Scientist: A tryptophan on a strand of the target lies among the antibody's heavy-chain loops. The target is ADP-ribose pyrophosphatase from Cytophagales, possibly just one domain.

Its sequence: MEKQVEVTVSAIIFNSKHEVLLCQSSKWNNQWVIPGGHVEYSEKLEDALKREVLEETGLNVRDISIASLQESIDSDSFHQPRHMLFIDYFCNTDEVDVQLNDEADRFEWVD

The starting Fv: VH: EVQLVQSGAEVKKPGESLRISCKGSGYIFTLNYTTWVRQMPGKGLEWMGRILPILGETNYSPSFQGHVTISADKSISTAYLQWSSLKASDTAMYYCARTFVGKIPALDYWGQGTLVTVSS VL: DIQMTQSPSSLSASVGDRVTITCRASQSIDDYLNWYQQKPGKAPKLLIYAASLLQSGVPSRFSGSGSGTDFTLTISSLQPEDFATYYCQQSYKNIPWTFGQGTKVEIK

Predicted starting complex, target first:
Amino acid sequence: MEKQVEVTVSAIIFNSKHEVLLCQSSKWNNQWVIPGGHVEYSEKLEDALKREVLEETGLNVRDISIASLQESIDSDSFHQPRHMLFIDYFCNTDEVDVQLNDEADRFEWVD
Amino acid sequence: EVQLVQSGAEVKKPGESLRISCKGSGYIFTLNYTTWVRQMPGKGLEWMGRILPILGETNYSPSFQGHVTISADKSISTAYLQWSSLKASDTAMYYCARTFVGKIPALDYWGQGTLVTVSS
Amino acid sequence: DIQMTQSPSSLSASVGDRVTITCRASQSIDDYLNWYQQKPGKAPKLLIYAASLLQSGVPSRFSGSGSGTDFTLTISSLQPEDFATYYCQQSYKNIPWTFGQGTKVEIK
């Protein structure tokens, strides 16, 4: 099996009131999380972020900038070794209408 | 650099109240769950409960529900663990730890611990 | 609550040995399994999350594997600084995110 670098992107989304969007999902232990997902093959990181946010929340985002990057490498596994990048972004939206998909059950805009 | 700095050791008597603290720095405190973990002398780790400060939402392990109160003050990036009436069985090391809301459900950074001793 | 059972409770090994610690969940937790290292008098430190992913700064001699109910932490070549107690923890769906009882690793 071919080894791959898996990349996930996540968005800290601010609205015009400087509130942050949080989503709650049973898939994530009813934990409040920010929107995001995997980057697809041949996809730019910012395009993946825009796609995941649009799919999960219906929002278009702009002013995308890196908030953090974390790398994890599994070098000693006997099964599929994993190499992960976790990238968190700051971004803004001018839109107010959130339309959740099946990734989350609830959302809140929080100060 | 991410840091969680806890308040100092406490020596208390049964029936007394206590609040210990966990101050976070080097990260966005309000977008991180702060979790409290108990370690009784010579024993393993016990998940007590957590708070997400931006929402003020708390979740408790059933074993600790009603026995402790978890809270936070966003203005000073500090989470609290509080007892209204300590018991001798509350003698333990108490850790705080964080989880970012970025979908990695783990306790990635820990405070140094606060030793609480409750004795007659 | 999901019960986490570690095996063995303790072990002794020589520097350079391959060490394996297992963790079993009472129900499937997919890959929501974390490993922590705790040295005497110190706070725990995250080693592995999502069953197999190394936390930043963790030496590559540590690895994790498994999914569902059976999980393994492996130290490929034990070093003197690996003397510690190791805990697994599930972080699956419902709280509490329970820990295993711990495995103490002693260096001969």
């Amino acid at each position: 099996m071919e080894k791959q670098v898996e990349v996930t992107v996540s968005a800290i989304i601010f609205n015009s009131k400087h509130e942050v969007l949080l989503c709650q999902s049973s898939k994530w232990n009813n934990q409040w999380v920010i929107p995001g997902g995997h980057v697809e093959y041949s996809e730019k990181l910012e395009d993946a972020l825009k796609r995941e946010v649009l799919e999960e929340t219906g929002l278009n985002v702009r002013d995308i900038s890196i908030a953090s990057l974390q790398e994890s490498i599994d070098s000693d596994s006997f099964h599929q070794p994993r190499h992960m990048l976790f990238i968190d972004y700051f971004c803004n939206t001018d839109e107010v209408d959130v339309q959740l998909n099946d990734e989350a059950d609830r959302f809140e805009w929080v100060d | 650099e991410v840091q969680l700095v806890q308040s100092g050791a406490e020596v208390k008597k049964p029936g007394e109240s206590l609040r210990i603290s966990c101050k976070g720095s080097g990260y966005i405190f309000t977008l991180n769950y702060t979790t409290w973990v108990r370690q009784m002398p010579g024993k393993g780790l016990e998940w007590m409960g957590r708070i997400l400060p931006i929402l003020g939402e708390t979740n408790y392990s059933p074993s600790f529900q009603g026995h402790v109160t978890i809270s936070a003050d966003k203005s000073i990036s500090t989470a609290y663990l509080q007892w209204s009436s300590l018991k001798a069985s509350d003698t333990a090391m108490y850790y705080c730890a964080r989880t970012f809301v970025g979908k990695i459900p783990a306790l990635d950074y820990w405070g140094q611990g606060t030793l609480v001793t409750v004795s007659s | 609550d999901i019960q986490m059972t570690q095996s063995p409770s303790s072990l002794s090994a020589s520097v350079g040995d391959r060490v394996t610690i297992t963790c079993r969940a009472s129900q499937s937790i997919d890959d929501y399994l974390n490993w922590y290292q705790q040295k005497p008098g110190k706070a725990p430190k995250l080693l592995i999350y999502a069953a197999s992913l190394l936390q930043s700064g963790v030496p590559s001699r540590f690895s994790g594997s498994g999914s569902g109910t059976d999980f393994t932490l492996t130290i490929s070549s034990l070093q003197p600084e690996d003397f510690a107690t190791y805990y697994c923890q599930q972080s699956y769906k419902n709280i509490p995110w329970t820990f295993g009882q711990g495995t103490k690793v002693e260096i001969k």

Colleague: That tryptophan is Trp32. Numbering is sequential along each chain, with H: for heavy, L: for light and no prefix for the target. All structures and binding effects here are computed, and none has been checked by experiment. Each variant is compared with the incumbent, the best design so far.

Scientist: What about lysine in place of H:Arg50 and valine in place of L:Ile95?

Colleague: Expected binding is unchanged. Lysine, another long hydrogen-bond donor, keeps CDR-H2's bond to Gln31. Neither CDR-L3 residue holds a steady contact.

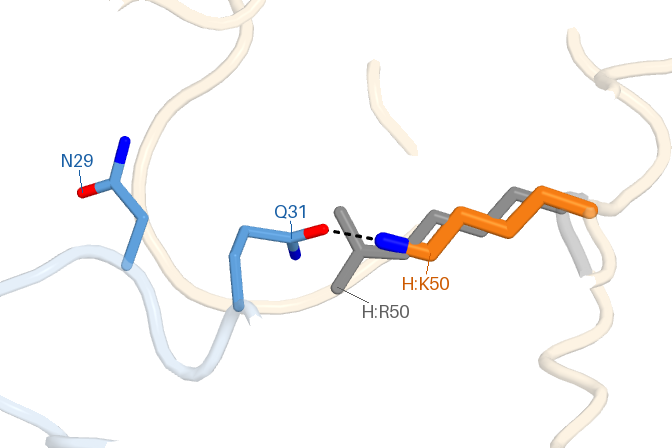
Lysine in place of H:Arg50 near Asn29 and Gln31, with the old side chain gray, the new orange and target residues blue. These views use one predicted model apiece and draw its polar contacts as dashes; the text counts only contacts that most of the models share.

Scientist: Tryptophan in place of H:Leu55, and alanine in place of L:Ser52?

Colleague: Neither a stronger nor a weaker binder is expected. The larger CDR-H2 residue still meets Trp32, Glu108 and Val110, but loses Leu22. Both CDR-L2 residues merely graze the target.

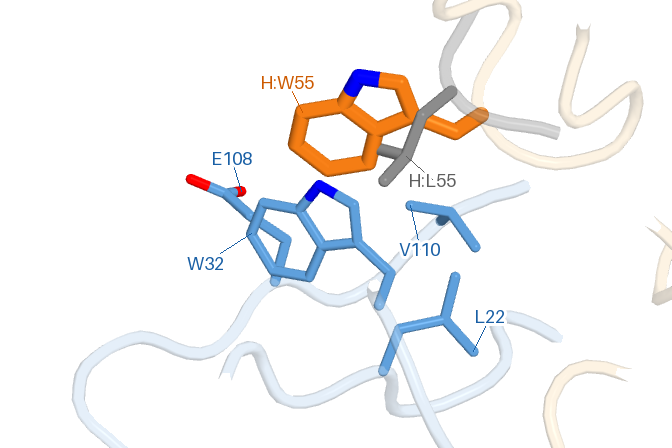
Tryptophan in place of H:Leu55, with Leu22, Trp32, Glu108 and Val110.

Scientist: Histidine in place of H:Glu57, with methionine in place of H:Lys103?

Colleague: This is expected to be a weaker binder. Histidine keeps CDR-H2's hydrogen bond to Trp32. In CDR-H3, uncharged methionine gives up lysine's Glu56 salt bridge, Gly36 backbone bond and packing, which may explain the drop.

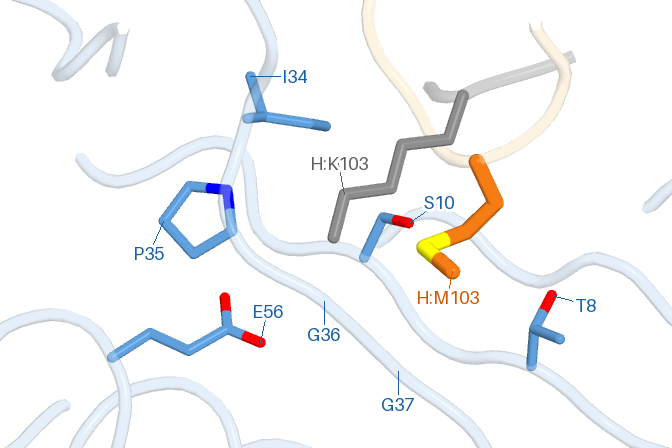
Methionine in place of H:Lys103, with Thr8, Ser10, Gly36 and Glu56.

Scientist: Isoleucine in place of H:Leu55, aspartate in place of H:Glu57 and asparagine in place of H:Phe100?

Colleague: The prediction stays level. Isoleucine loses Glu108, while aspartate keeps the Trp32 bond. In CDR-H3, phenylalanine lay against Ile34 and Asp88, whereas asparagine only brushes Asp88. The contacts don't explain why that is tolerated.

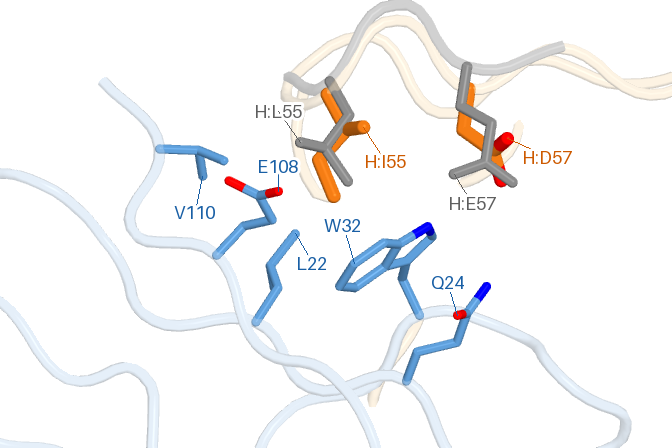
Isoleucine in place of H:Leu55 and aspartate in place of H:Glu57, with Leu22, Trp32 and Val110.

Scientist: Serine in place of H:Tyr33, glutamine in place of H:Phe100 and leucine in place of L:Tyr92?

Colleague: A much weaker binder is expected, and it cannot be placed reliably on the target. CDR-H1's tyrosine had rested on Gln31 and bonded to Trp32's backbone; CDR-L3's only skimmed Asn29. With three aromatic rings removed together, no single edit can be blamed.

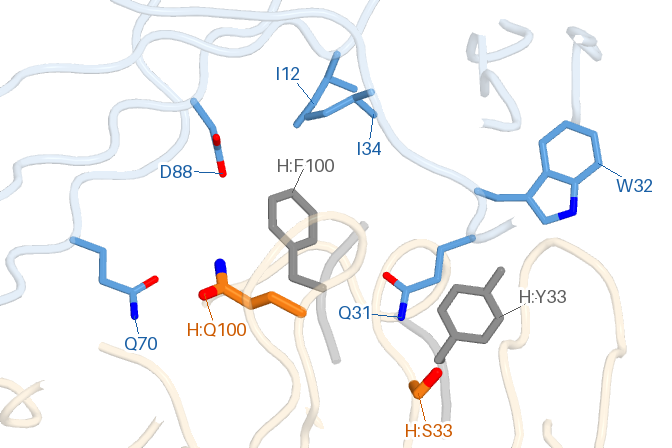
Glutamine in place of H:Phe100 and serine in place of H:Tyr33, with Gln31, Trp32, Ile34 and Asp88.

Scientist: Glutamine in place of H:Glu57, and isoleucine in place of H:Thr99?

Colleague: Predicted binding holds steady. Glutamine loses the Trp32 bond, suggesting it is dispensable. In CDR-H3, isoleucine drops threonine's faint contact with Gln31.

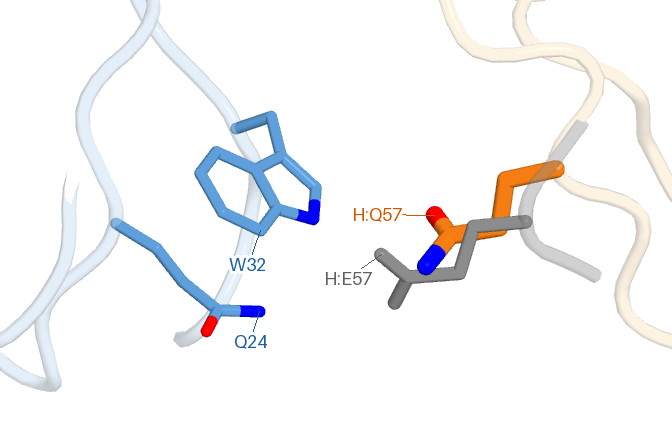
Glutamine in place of H:Glu57, with Gln24 and Trp32.

Scientist: Tryptophan in place of H:Phe100, and phenylalanine in place of L:Leu54?

Colleague: It should bind about equally well, by prediction. Tryptophan trades Ile34 for Ile12 and hydrogen-bonds to Asp88. CDR-L2's phenylalanine keeps the backbone bond to Ser72 and adds packing on Ile73 and Ser75. H:Lys103 loses its salt bridge, perhaps offsetting these additions.

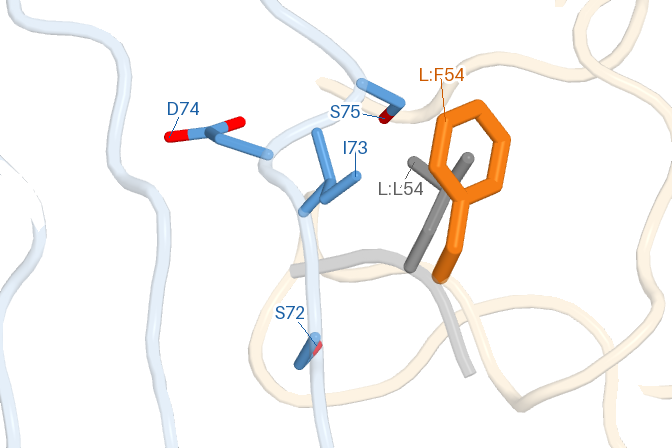
Phenylalanine in place of L:Leu54, with Ser72, Ile73 and Ser75.

Scientist: Lysine in place of H:Thr99, and aspartate in place of L:Tyr32?

Colleague: The pair is expected to make a stronger binder, and becomes the incumbent. The contacts offer no clear reason: lysine only grazes Gln31, as threonine did, and CDR-L1's aspartate loses tyrosine's faint touch on Lys27.

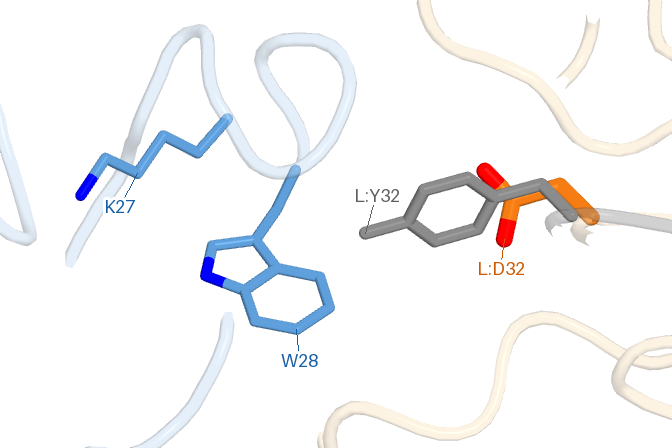
Aspartate in place of L:Tyr32, with Lys27 and Trp28.

Scientist: Leucine in place of H:Lys103, and valine in place of L:Lys93?

Colleague: No real change is expected. Leucine exchanges the Glu56 and Gly36 bonds for packing on Thr8 and Phe86, and CDR-L3's valine stays marginal. New hydrogen bonds from other light-chain residues to Asn29 and Asn30 may compensate, so the charge seems replaceable here.

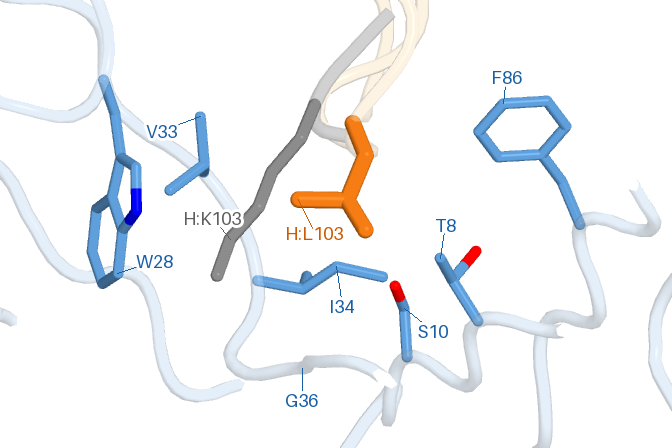
Leucine in place of H:Lys103, with Thr8, Gly36 and Phe86.

Scientist: Aspartate in place of H:Glu57, asparagine in place of H:Pro105 and lysine in place of H:Ala106?

Colleague: A stronger binder is expected, and all three edits carry forward. Aspartate packs against Trp32 instead of bonding to it. Two previously unengaged CDR-H3 positions now make hydrogen bonds, asparagine to Gln31 and lysine to Gln70, and H:Lys103 gains a salt bridge to Glu103. Polar groups reaching those glutamines plausibly help.

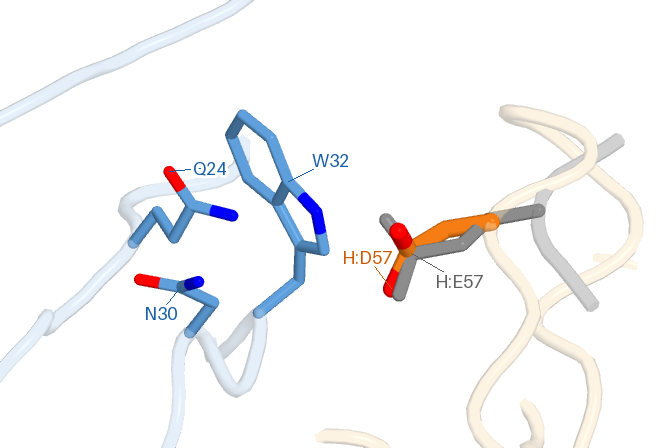
Aspartate in place of H:Glu57, with Gln24, Asn30 and Trp32.

Scientist: Leucine in place of H:Ile28, leucine in place of H:Asn105 and alanine in place of H:Lys106?

Colleague: That variant is expected to be a weaker binder. CDR-H1's leucine adds only glancing contact with Ile12 and Phe90. The nonpolar CDR-H3 side chains cannot hydrogen-bond to Gln31 or Gln70, which supports a role for those bonds, though the Glu56 salt bridge also goes.

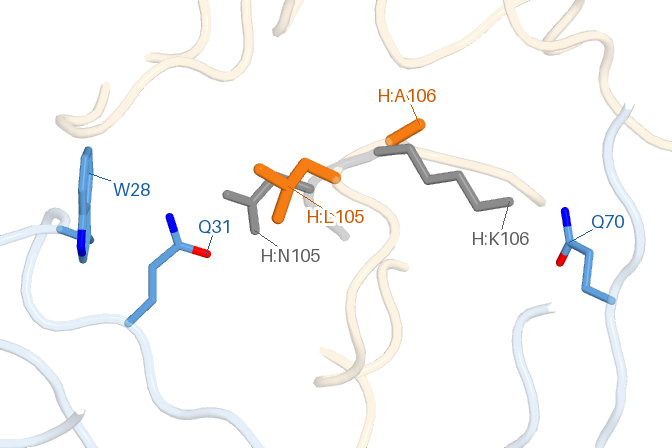
Leucine in place of H:Asn105 and alanine in place of H:Lys106, with Gln31 and Gln70.

Scientist: Threonine in place of L:Ser91, and leucine in place of L:Ile95?

Colleague: Together they are expected to give a stronger binder, the new incumbent. These CDR-L3 positions still brush Trp28 and rest on Asn29, respectively. The benefit may be indirect: H:Arg50 gains a bond to Asn29, H:Lys99 bonds to Gln31, and L:Asp32 settles against Trp28.

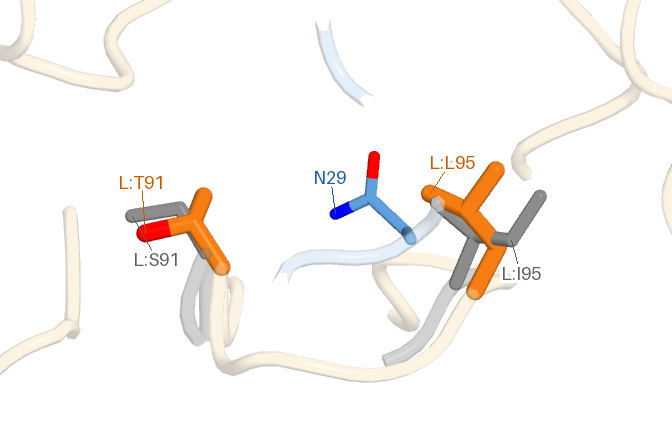
Leucine in place of L:Ile95 and threonine in place of L:Ser91, with Asn29.

Scientist: Serine in place of H:Phe100, and phenylalanine in place of L:Leu53?

Colleague: Expect a far weaker binder. CDR-L2's phenylalanine keeps Met84 and adds Arg82, but serine abandons Ile34 and Asp88, and H:Lys106 loses Gln70. Serine may be too short to reach the target, although asparagine was tolerated with little contact.

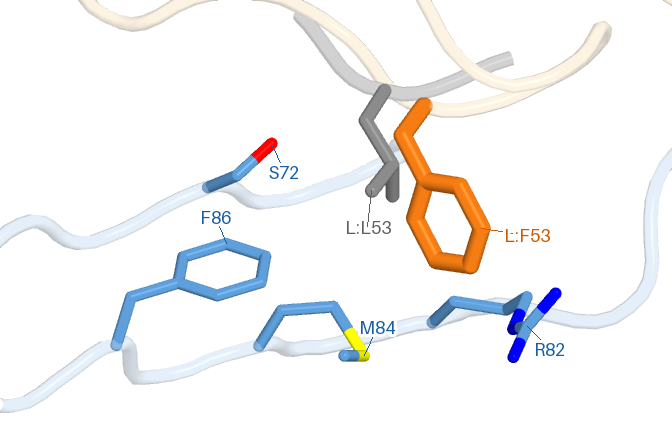
Phenylalanine in place of L:Leu53, with Arg82 and Met84.

Scientist: Leucine in place of both H:Val101 and H:Ile104?

Colleague: The expectation is a weaker binder. The first keeps its backbone bond to Ile34 and adds Leu22; the second still meets Phe86. However, H:Lys103 slips off Val33 and Pro35, so losing the beta-branched side chains may reshape CDR-H3.

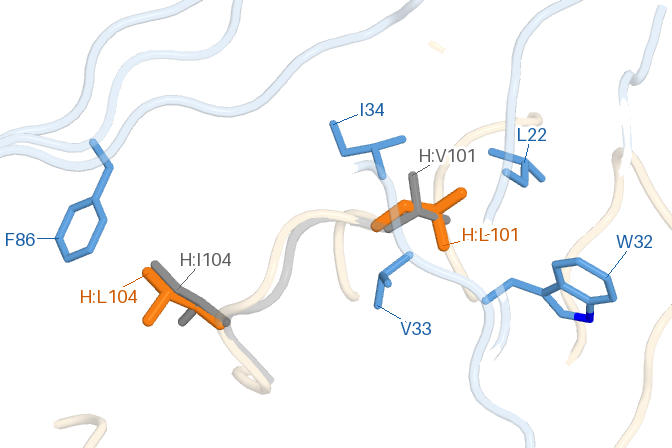
Leucine in place of H:Val101 and H:Ile104, with Leu22, Ile34 and Phe86.

Scientist: Threonine in place of H:Leu31, glycine in place of H:Phe100 and tyrosine in place of L:Ser52?

Colleague: This is expected to be a much weaker binder. CDR-H1's contact remains faint, and tyrosine reaches Arg82. Glycine leaves Ile34 and Asp88 without their partner and may loosen the loop, though the edits cannot be separated.

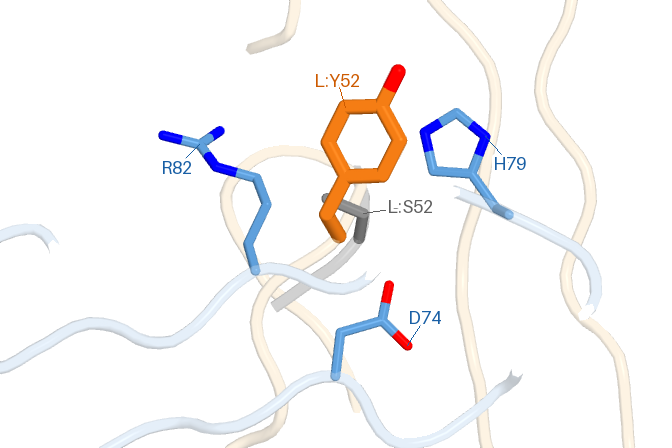
Tyrosine in place of L:Ser52, with Asp74, His79 and Arg82.

Scientist: Serine in place of H:Lys99, arginine in place of H:Lys103 and glycine in place of L:Leu95?

Colleague: Again, a far weaker binder is expected. Arginine keeps Gly36 and Glu56 but loses Val33, Pro35 and Glu103. Serine drops the Gln31 bond, glycine leaves Asn29, and H:Arg50 releases Asn29 too. Losing hold of that stretch probably contributes.

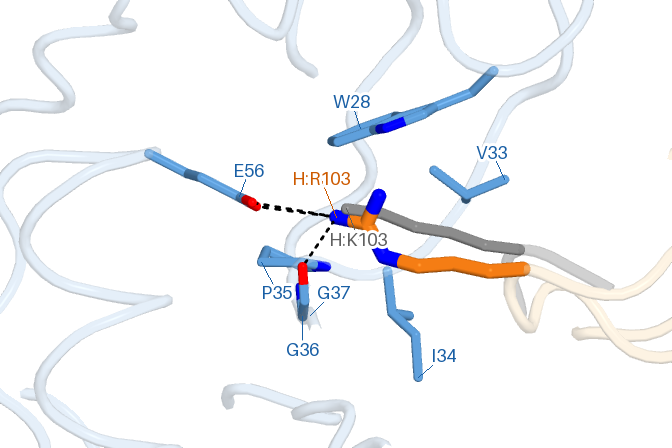
Arginine in place of H:Lys103, with Val33, Pro35, Gly36 and Glu56.

Scientist: Threonine in place of H:Leu55, and isoleucine in place of L:Asp32?

Colleague: Expected binding is comparable, so the incumbent stays. The smaller threonine keeps Trp32 but loses Glu108 and Val110. Isoleucine meets Trp28 as aspartate did, suggesting that contact needs no charge.

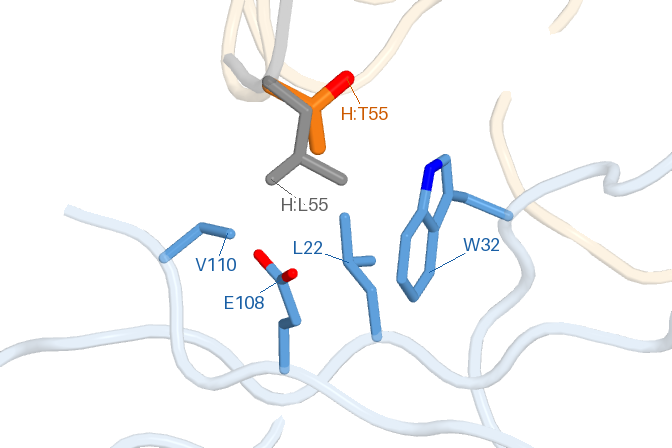
Threonine in place of H:Leu55, with Trp32, Glu108 and Val110.

Scientist: Which design is best overall?

Colleague: The one carrying H:Asp57, H:Lys99, H:Asn105, H:Lys106, L:Asp32, L:Thr91 and L:Leu95. It is expected to be a much stronger binder than the start, with a confidently modeled interface.

Its sequence: VH: EVQLVQSGAEVKKPGESLRISCKGSGYIFTLNYTTWVRQMPGKGLEWMGRILPILGDTNYSPSFQGHVTISADKSISTAYLQWSSLKASDTAMYYCARKFVGKINKLDYWGQGTLVTVSS VL: DIQMTQSPSSLSASVGDRVTITCRASQSIDDDLNWYQQKPGKAPKLLIYAASLLQSGVPSRFSGSGSGTDFTLTISSLQPEDFATYYCQQTYKNLPWTFGQGTKVEIK

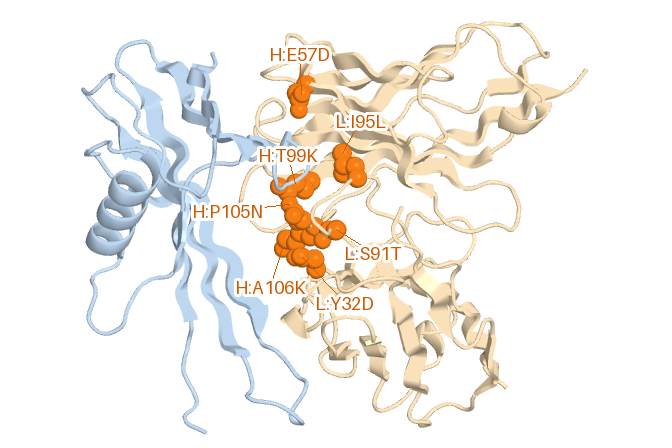
The final complex, with the target pale blue, the binder pale orange and side chains that differ from the start as orange spheres.

Scientist: So what does this target want?

Colleague: The predictions favor a close hold on Trp28 through Gly36. Keep H:Tyr33 against Gln31 and Trp32, H:Arg50 and L:Leu95 at Asn29, and an aromatic at H:100 beside Asp88. They favor hydrogen-bonding side chains at H:99 and H:105 for Gln31, and at H:106 for Gln70. Beta-branched H:Val101 and H:Ile104 suit Ile34 and Phe86. Lysine at H:103 suits Glu56 and Glu103, though leucine was tolerated, and H:55 accepts varied sizes.

Avoid serine or glycine at H:100, removing several interface aromatics together, and stripping away the bonds to the glutamines. Because every variant combined edits, these preferences are inferences.